The target is a bacterial nitroreductase domain-containing protein.

Target sequence: MTTPDIPRSEIANALEFRHACKAFDASRKIPDPDVELIVDAIRLAPSSYGFEPWNVIIAQSEDLRNAVKAFAGNNAARFDASHFLIFTAKTGLQITRKGGHIDHILRDVRGLDDDEADDFKAFWTKWAERDFKLITADVVHQWAARQAYIALGGAMLAAAERGIDSCPIEGFSIDGVREILTERGLIDPTDSSPVVMLALGYRAGGQPAHSRRDLEEIVRWA

Starting minibinder sequence: MSEESDKKLKEYINDYLDDIAEKVQRHYDDERDKELVKELVEALKKGDTERAKEALKELKERNEELYEIGISIIKDLAELKKLFAKMR

The two are predicted to dock like this:
């Protein structure tokens, strides 16, 4: 078997294309196969120990978008995008409790028996609690949010490979959006909370030039 | 107020506090420190703020890391209570 030879220019072009799109052409919709590709990029994203401590809500109804938009302040214009994704992360209690998310992943998704699952949990627990200090519920939740950001990054790059613009959004009231999602039955707030959103679509205007620090400021060879 | 919501809140609080007590038992060696965390957990389960303050005061003198964990627990409980107030 041979490893595929993906051209560097393809990847470089996607990296240059990807930008925080501030205004979307509301008349253009992403084709279903490209949405499926972006969703599959999320599904296939790596996560710490493979625990996938996140979910995604694709907010397509106008009513839901408008309700969430009310809590998004200066980001309201991004809500005209073709597709709008709300990433949620599991709460710390749901992740670590007996019979919670980790047990589901190990037993139901990976098919481990009780002894195998207990051994894996003991291994993870040693790293998480002793070495990485994942002790309290908020700390564990923030760890889960970092995993969701890996999936977010994959989604944006996959979109760019298809010429689809995106904008990641942190400028919203977590409490406000959580309340909307809870009232609509889209989350149980003891299980999950919104952590970041992603607008996907096609730019309405031109892309400004990238502005980044020089490589020497961000990378050190050691 | 919903009886089911209050029961679910108490269940979540007790589960969380038991989880913390188990973590401290696994990773800390000092018997008095571990007993203080058990005292804190029991006080919080019962809503006994004076006993919780007493345990935290002694932890602050003995083990700054466990004291900070205790403070973080209280913040987490306040957040959990806020979430359940919305569910009614």

All structures and binding outcomes here are computed predictions, and none has been measured experimentally.

The first design carries Y12E, in the binder's first helix, and the modelled interface improves. The original Tyr12 lies against the target's Leu93 and Thr190 and hydrogen-bonds to the threonine. Glu12 gives up these interactions and forms a salt bridge with the target's Arg97. Meanwhile, binder Tyr16 settles against Leu93 and binder Ile69 against target Thr136. The gain plausibly comes from placing an acid beside the exposed arginine while another tyrosine takes over at the leucine. Y12E becomes part of the parent sequence, the best design so far and the basis for the next mutation.

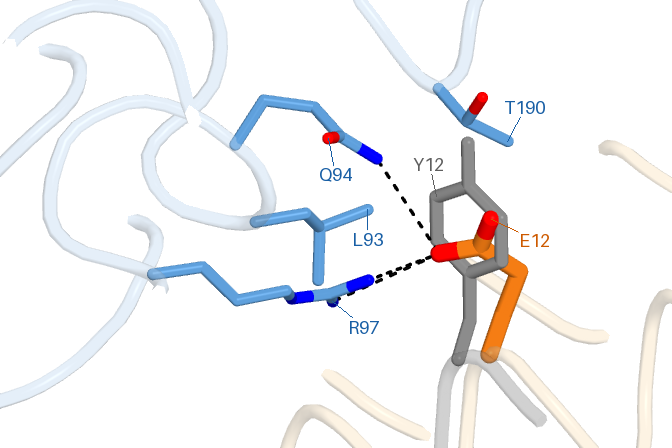
Y12E beside target Leu93, Gln94, Arg97 and Thr190, with the old side chain in gray, the new one in orange and target residues in blue. Dashes in these pictures mark polar contacts in a single prediction; the description keeps to bonds found in a majority of the models.

With K82A, in the binder's fourth helix, predicted binding is weaker. Lys82 reaches a helix of the target and pairs its positive charge with Asp175. Alanine is short and uncharged, and it makes no lasting contact with the target. Losing the salt bridge is the likely cost, so the parent sequence keeps its lysine.

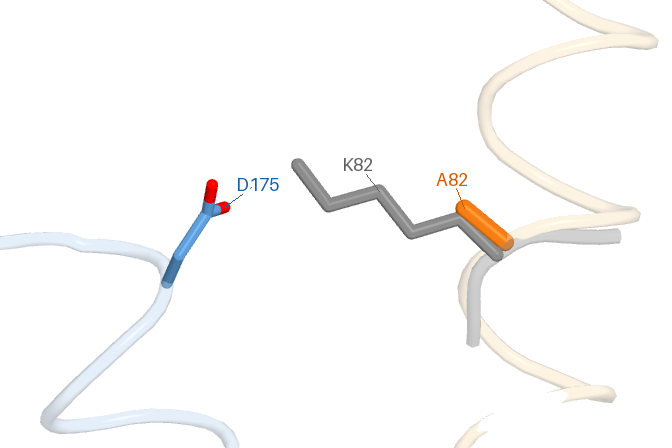
K82A, shown with target Asp175.

The next design combines E65W, D76F, K82H and L83Y, and the modelled interface deteriorates sharply. All of these positions lie in the fourth helix. In the parent sequence, Glu65 and Lys82 form salt bridges with target Lys133 and Asp175, Asp76 hydrogen-bonds to the backbone of target Ala137, and Leu83 rests against target Arg178 and Pro189. With ring-shaped side chains in their place, the binder has no reliable predicted position on the target. Lost charges and added bulk could both contribute, but this design cannot separate them, and it is discarded.

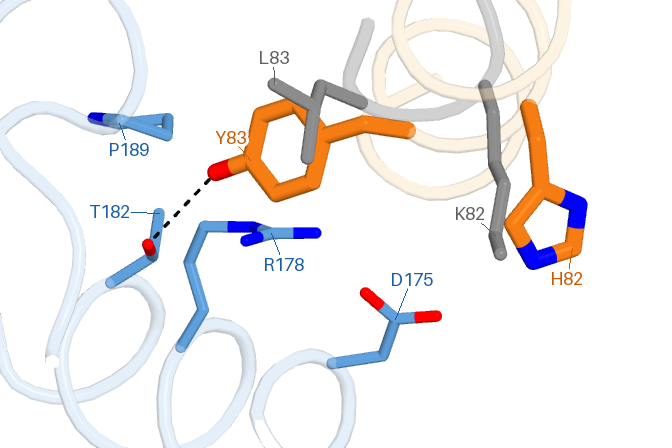
L83Y and K82H near target Asp175, Arg178, Thr182 and Pro189.

Pairing E65D with L80E also makes predicted binding much weaker. Aspartate keeps the charge that binder Glu65 presents to target Lys133, but its reach is shorter by a methylene group. Binder Leu80 only grazes target Leu93 and Thr190, and glutamate introduces a charge at this partly nonpolar spot. The complex is too uncertain for the new contacts to be read. Either change might be responsible, and neither is kept.

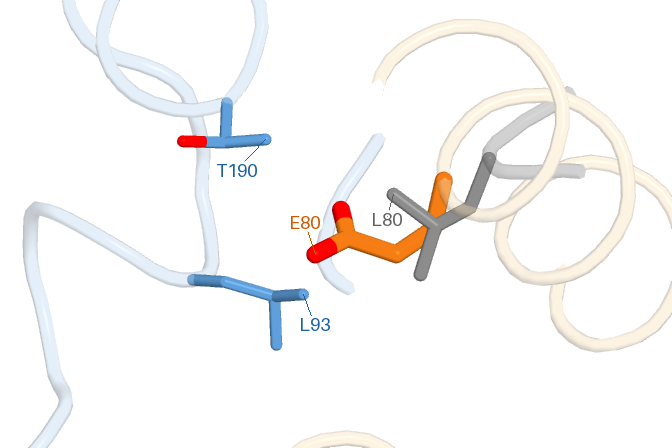
L80E with target Leu93 and Thr190.

E65P is tried alone, and the modelled interface deteriorates. Pro65 has no persistent target contact to replace the salt bridge between Glu65 and target Lys133. Binder Ile69 also loses its packing against target Thr136, and binder Asp15 loses its salt bridge to target Arg97. Proline lacks both the charge and the backbone amide hydrogen, so it may alter the fourth helix locally as well as remove an attraction. Glu65 stays.

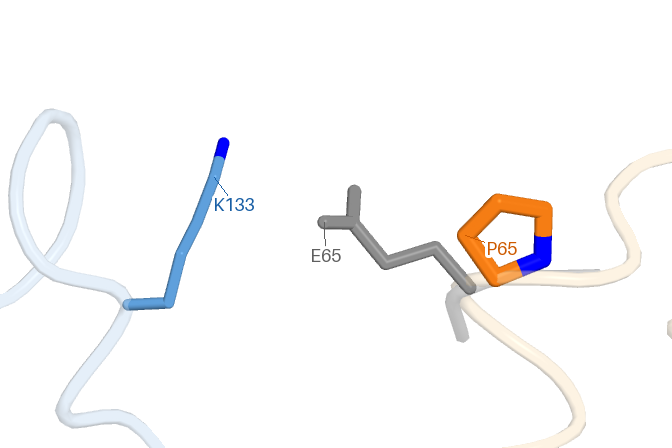
E65P, shown with target Lys133.

For the design with E12K and Y28M, predicted binding is far weaker. Binder Lys12 touches and hydrogen-bonds to target Thr190, but the salt bridge that Glu12 makes with Arg97 is gone, as is the one from binder Asp15. In a binder loop, Tyr28 only brushes target Lys133, and Met28 has no consistent contact. Putting a positive charge near Arg97 is the more obvious explanation and agrees with the result for Y12E, although a contribution from Y28M cannot be excluded. The parent sequence is unchanged.

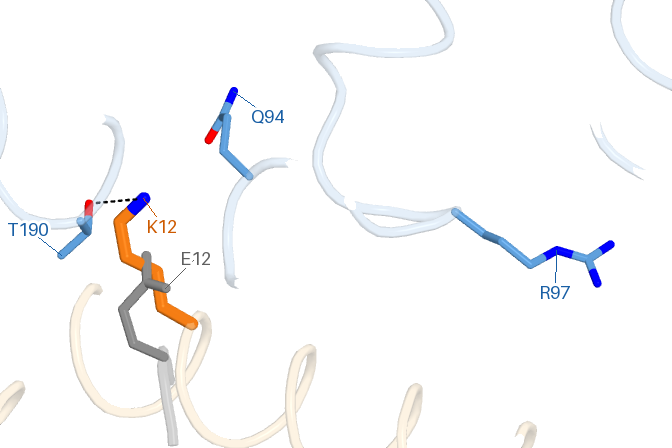
E12K near target Gln94, Arg97 and Thr190.

The single mutation D76W causes a large deterioration of the modelled interface. Binder Asp76 sits against Ala137, in a helical stretch of the target, and accepts a hydrogen bond from its backbone. With tryptophan there, the binder can no longer be placed with confidence. A side chain that reaches the target's main chain lies close to the surface, which probably leaves too little room for an indole ring. The mutation is dropped.

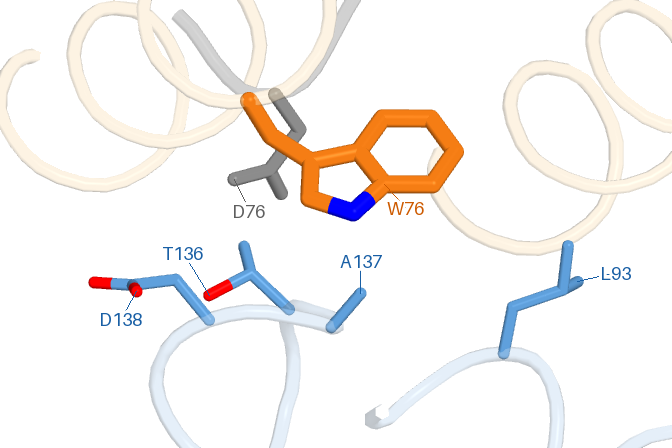
D76W among target Leu93, Thr136, Ala137 and Asp138.

D76T, at the same position, leaves predicted binding essentially unchanged. Thr76 lacks the aspartate's hydrogen bond to the Ala137 backbone and only lightly touches target Leu93 and Ala137. Nearby, binder Ser72 gains a hydrogen bond to target Asp138, which may make up the difference. Neither the negative charge nor the backbone bond therefore seems indispensable when this small side chain is the replacement. With no clear gain, the parent sequence retains Asp76.

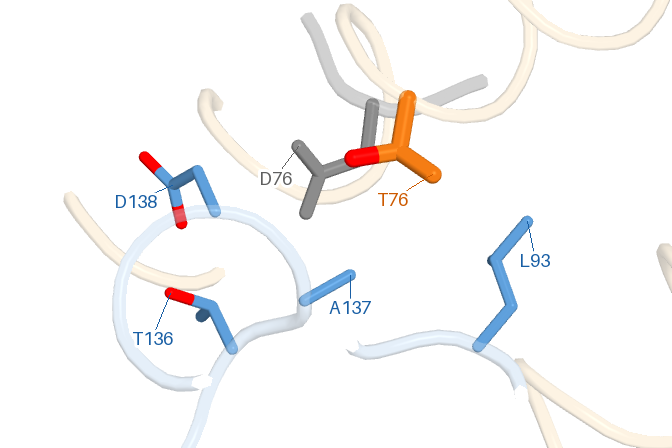
D76T with target Leu93, Thr136, Ala137 and Asp138.

When the first helix takes I20L, predicted binding becomes much weaker. Binder Ile20 packs against Ile135 and Thr136 in a target loop, and the leucine version yields no dependable model of the complex. The two side chains have the same size and similar hydrophobicity, but isoleucine branches at the carbon next to the backbone and leucine branches further out. The result suggests that this contact depends on precise shape, and Ile20 is retained.

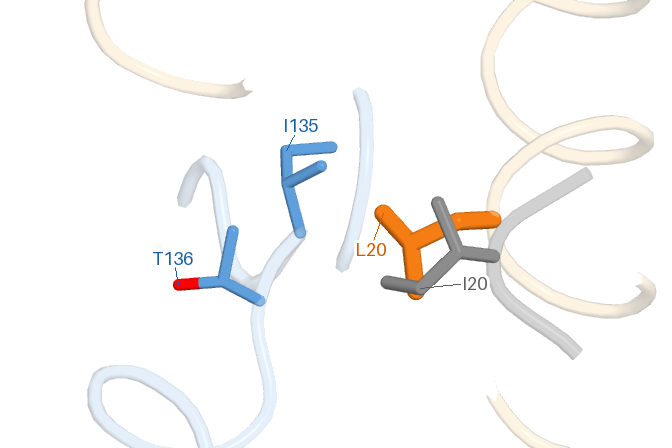
I20L beside target Ile135 and Thr136.

I20Y follows, and the modelled interface again deteriorates severely. Tyrosine replaces the compact aliphatic group facing target Ile135 and Thr136 with a long, flat ring that ends in a hydroxyl. No trustworthy binding arrangement emerges. Taken with the leucine result, this points to a close fit that tolerates neither different branching nor this much extra bulk. The parent sequence stays as it is.

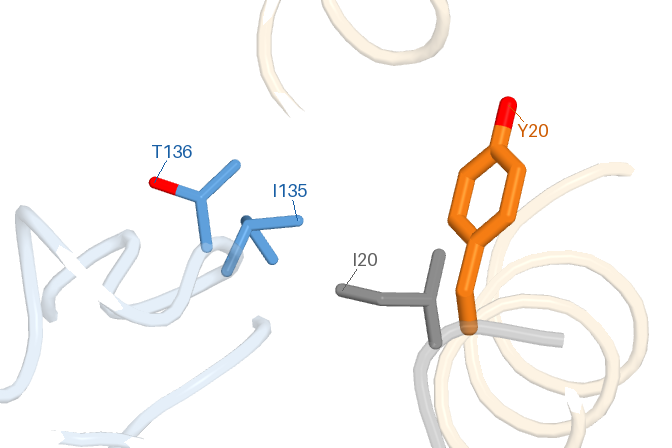
I20Y beside target Ile135 and Thr136.

A design with K23F and L83Y shows far weaker predicted binding. Binder Lys23 lies along target Glu129 and Ile135 and hydrogen-bonds to Thr96 and the Ile135 backbone. Phenylalanine could offer nonpolar surface, but its side chain cannot donate those bonds. Tyr83 adds bulk where binder Leu83 meets target Arg178 and Pro189. The binder's placement becomes uncertain, and because neither mutation is tested alone, the loss cannot be assigned to one of them. Both are set aside.

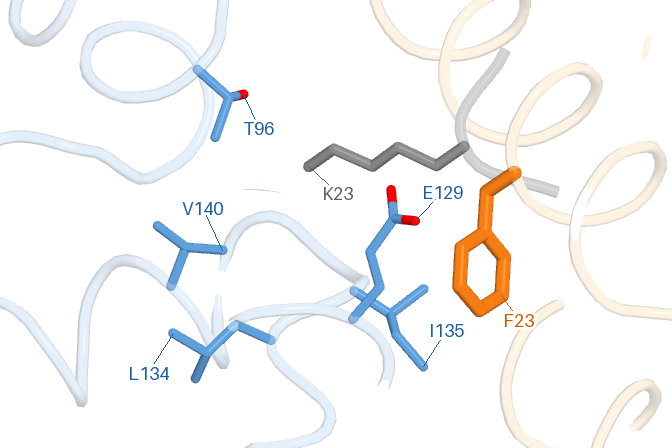
K23F among target Thr96, Glu129, Leu134, Ile135 and Val140.

With E65W on its own, the modelled interface deteriorates greatly. Tryptophan removes the carboxylate that pairs with target Lys133, and no convincing bound arrangement remains. This mutation is thus sufficient to produce a loss like that of the earlier combination containing it, which leaves its companions there unjudged. Every design that replaces binder Glu65 has fared worse, consistent with a preference for an acid long enough to reach the lysine. The glutamate remains.

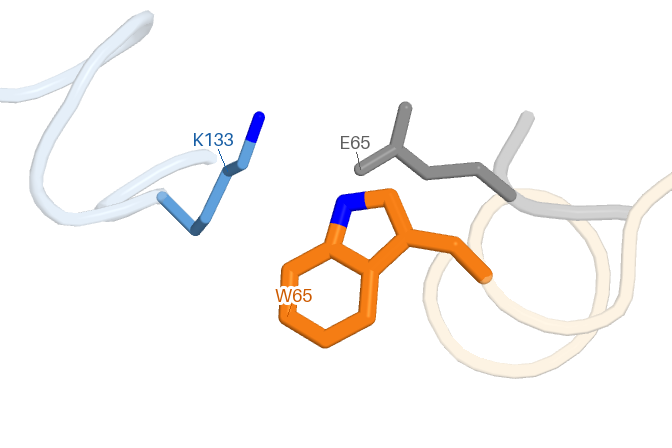
E65W, shown with target Lys133.

Together, I69G, S72A, D76Y and L83N make predicted binding much weaker. Along the fourth helix, glycine removes the side chain that covers target Ile135 and Thr136, and alanine takes away the serine hydroxyl beside Thr136. Tyrosine puts a large ring next to target Ala137, while asparagine brings a polar group to the packing site at Arg178 and Pro189. Glycine may also loosen the helix itself. The model cannot settle on a binding position, so the individual effects are unknown, and the design is not carried forward.

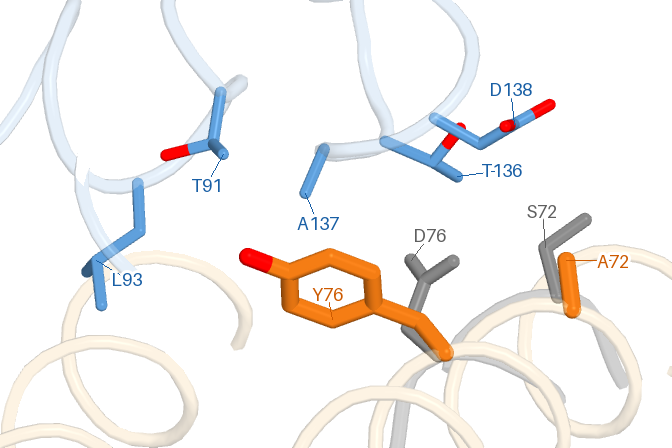
D76Y and S72A near target Thr91, Leu93, Thr136, Ala137 and Asp138.

The next design introduces E61K and L83I, and the modelled interface improves. Binder position 61, in the third helix, has no sustained target contact as either glutamate or lysine. Ile83 packs against target Arg178 and Pro189 just as Leu83 does, and binder Asp76 gains a hydrogen bond to the backbone of target Asp138. A subtle change in how the fourth helix sits could explain the gain, but so could an indirect effect of the charge reversal. Both mutations enter the parent sequence.

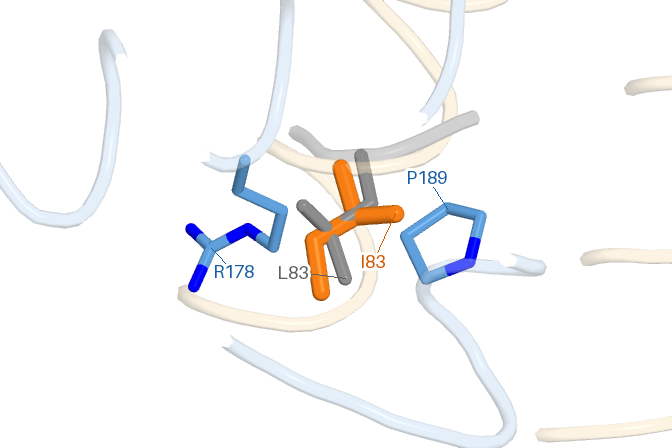
L83I with target Arg178 and Pro189.

On this new parent sequence, D76N gives far weaker predicted binding. Binder Asp76 hydrogen-bonds to the backbone of both Ala137 and Asp138 of the target. Asn76 instead touches and hydrogen-bonds to Asp138, binder Ser72 also bonds to that residue, and binder Tyr16 loses its packing against target Leu93. Exchanging a carboxylate for an amide appears to rearrange the local contacts. Since threonine is tolerated in the earlier parent sequence without the charge or a backbone bond, those losses do not fully explain the size of this drop. Asp76 is kept.

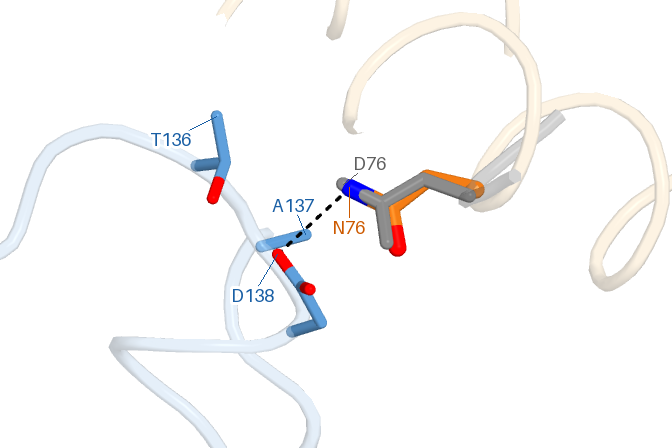
D76N beside target Thr136, Ala137 and Asp138.

Predicted binding is stronger with H27N, near the end of the first helix. Binder His27 hydrogen-bonds to target Glu129 and leans against both Glu129 and Arg130. The smaller Asn27 preserves the hydrogen bond and the packing with Glu129, but no longer lies against Arg130. Its amide may serve the glutamate with less crowding, although the contacts alone do not establish why it is favored. H27N joins the parent sequence.

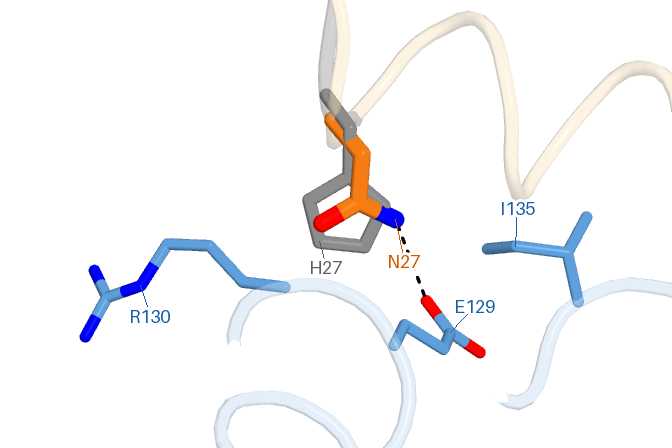
H27N near target Glu129, Arg130 and Ile135.

A design combining K10Q, Q25N, I73V and I74V improves the modelled interface. Binder positions 10 and 25 in the first helix and 74 in the fourth have no stable target contact before or after mutation. At position 73, valine skims target Thr136 much as isoleucine does. The contacts do not account for the improvement, which might arise from the binder's internal packing or surface charge. No single mutation can be credited, and the whole set is carried forward.

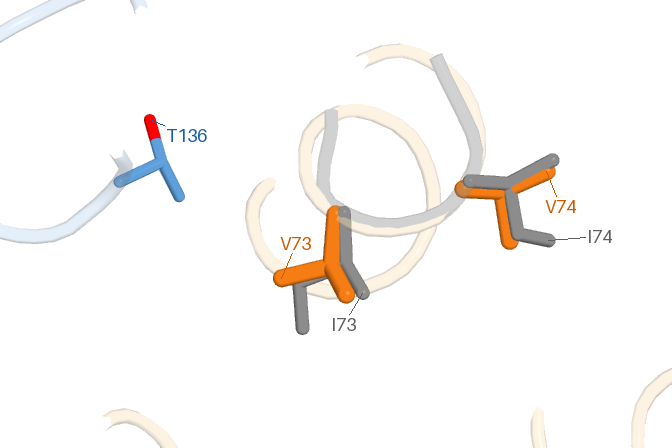
I73V and I74V, shown with target Thr136.

This last design is the best overall, with a confidently modelled interface and much stronger predicted binding than the starting minibinder. It carries K10Q, Y12E, Q25N, H27N, E61K, I73V, I74V and L83I.

Final sequence: MSEESDKKLQEEINDYLDDIAEKVNRNYDDERDKELVKELVEALKKGDTERAKEALKELKKRNEELYEIGISVVKDLAELKKIFAKMR

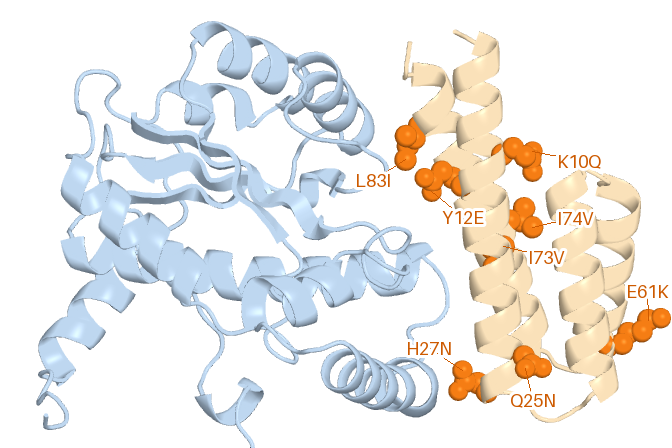
The final complex, with the target in pale blue, the binder in pale orange and the side chains that differ from the start as orange spheres.

For this target, the predictions favor a binder whose first and fourth helices fit closely around target Ile135, Thr136 and Ala137. Binder position 20 prefers isoleucine to leucine or tyrosine. Binder Tyr16, Lys23, Ile69 and Ser72 supply further packing and hydrogen bonds there, though their individual importance is not isolated. Position 76 suits aspartate, which bonds to the target's backbone, and threonine is tolerated in the one setting tested.

Around this center, the predictions favor complementary polar groups: binder Glu12 for target Arg97, Glu65 for Lys133, Lys82 for Asp175, and Asn27 for Glu129. The final model also pairs binder Arg26 with target Glu129 and binder Glu79 with target Arg178. Nonpolar side chains complete the interface, with binder Ile83 against target Arg178 and Pro189, and binder Phe84 against target Thr190.

The changes to avoid, according to these predictions, are removing the charges at binder positions 65 and 82, placing large aromatic rings at 20, 65 or 76, and probably putting a positive charge at 12. Even substitutions that look conservative need caution at the close-fitting positions, where both I20L and D76N sharply weaken predicted binding.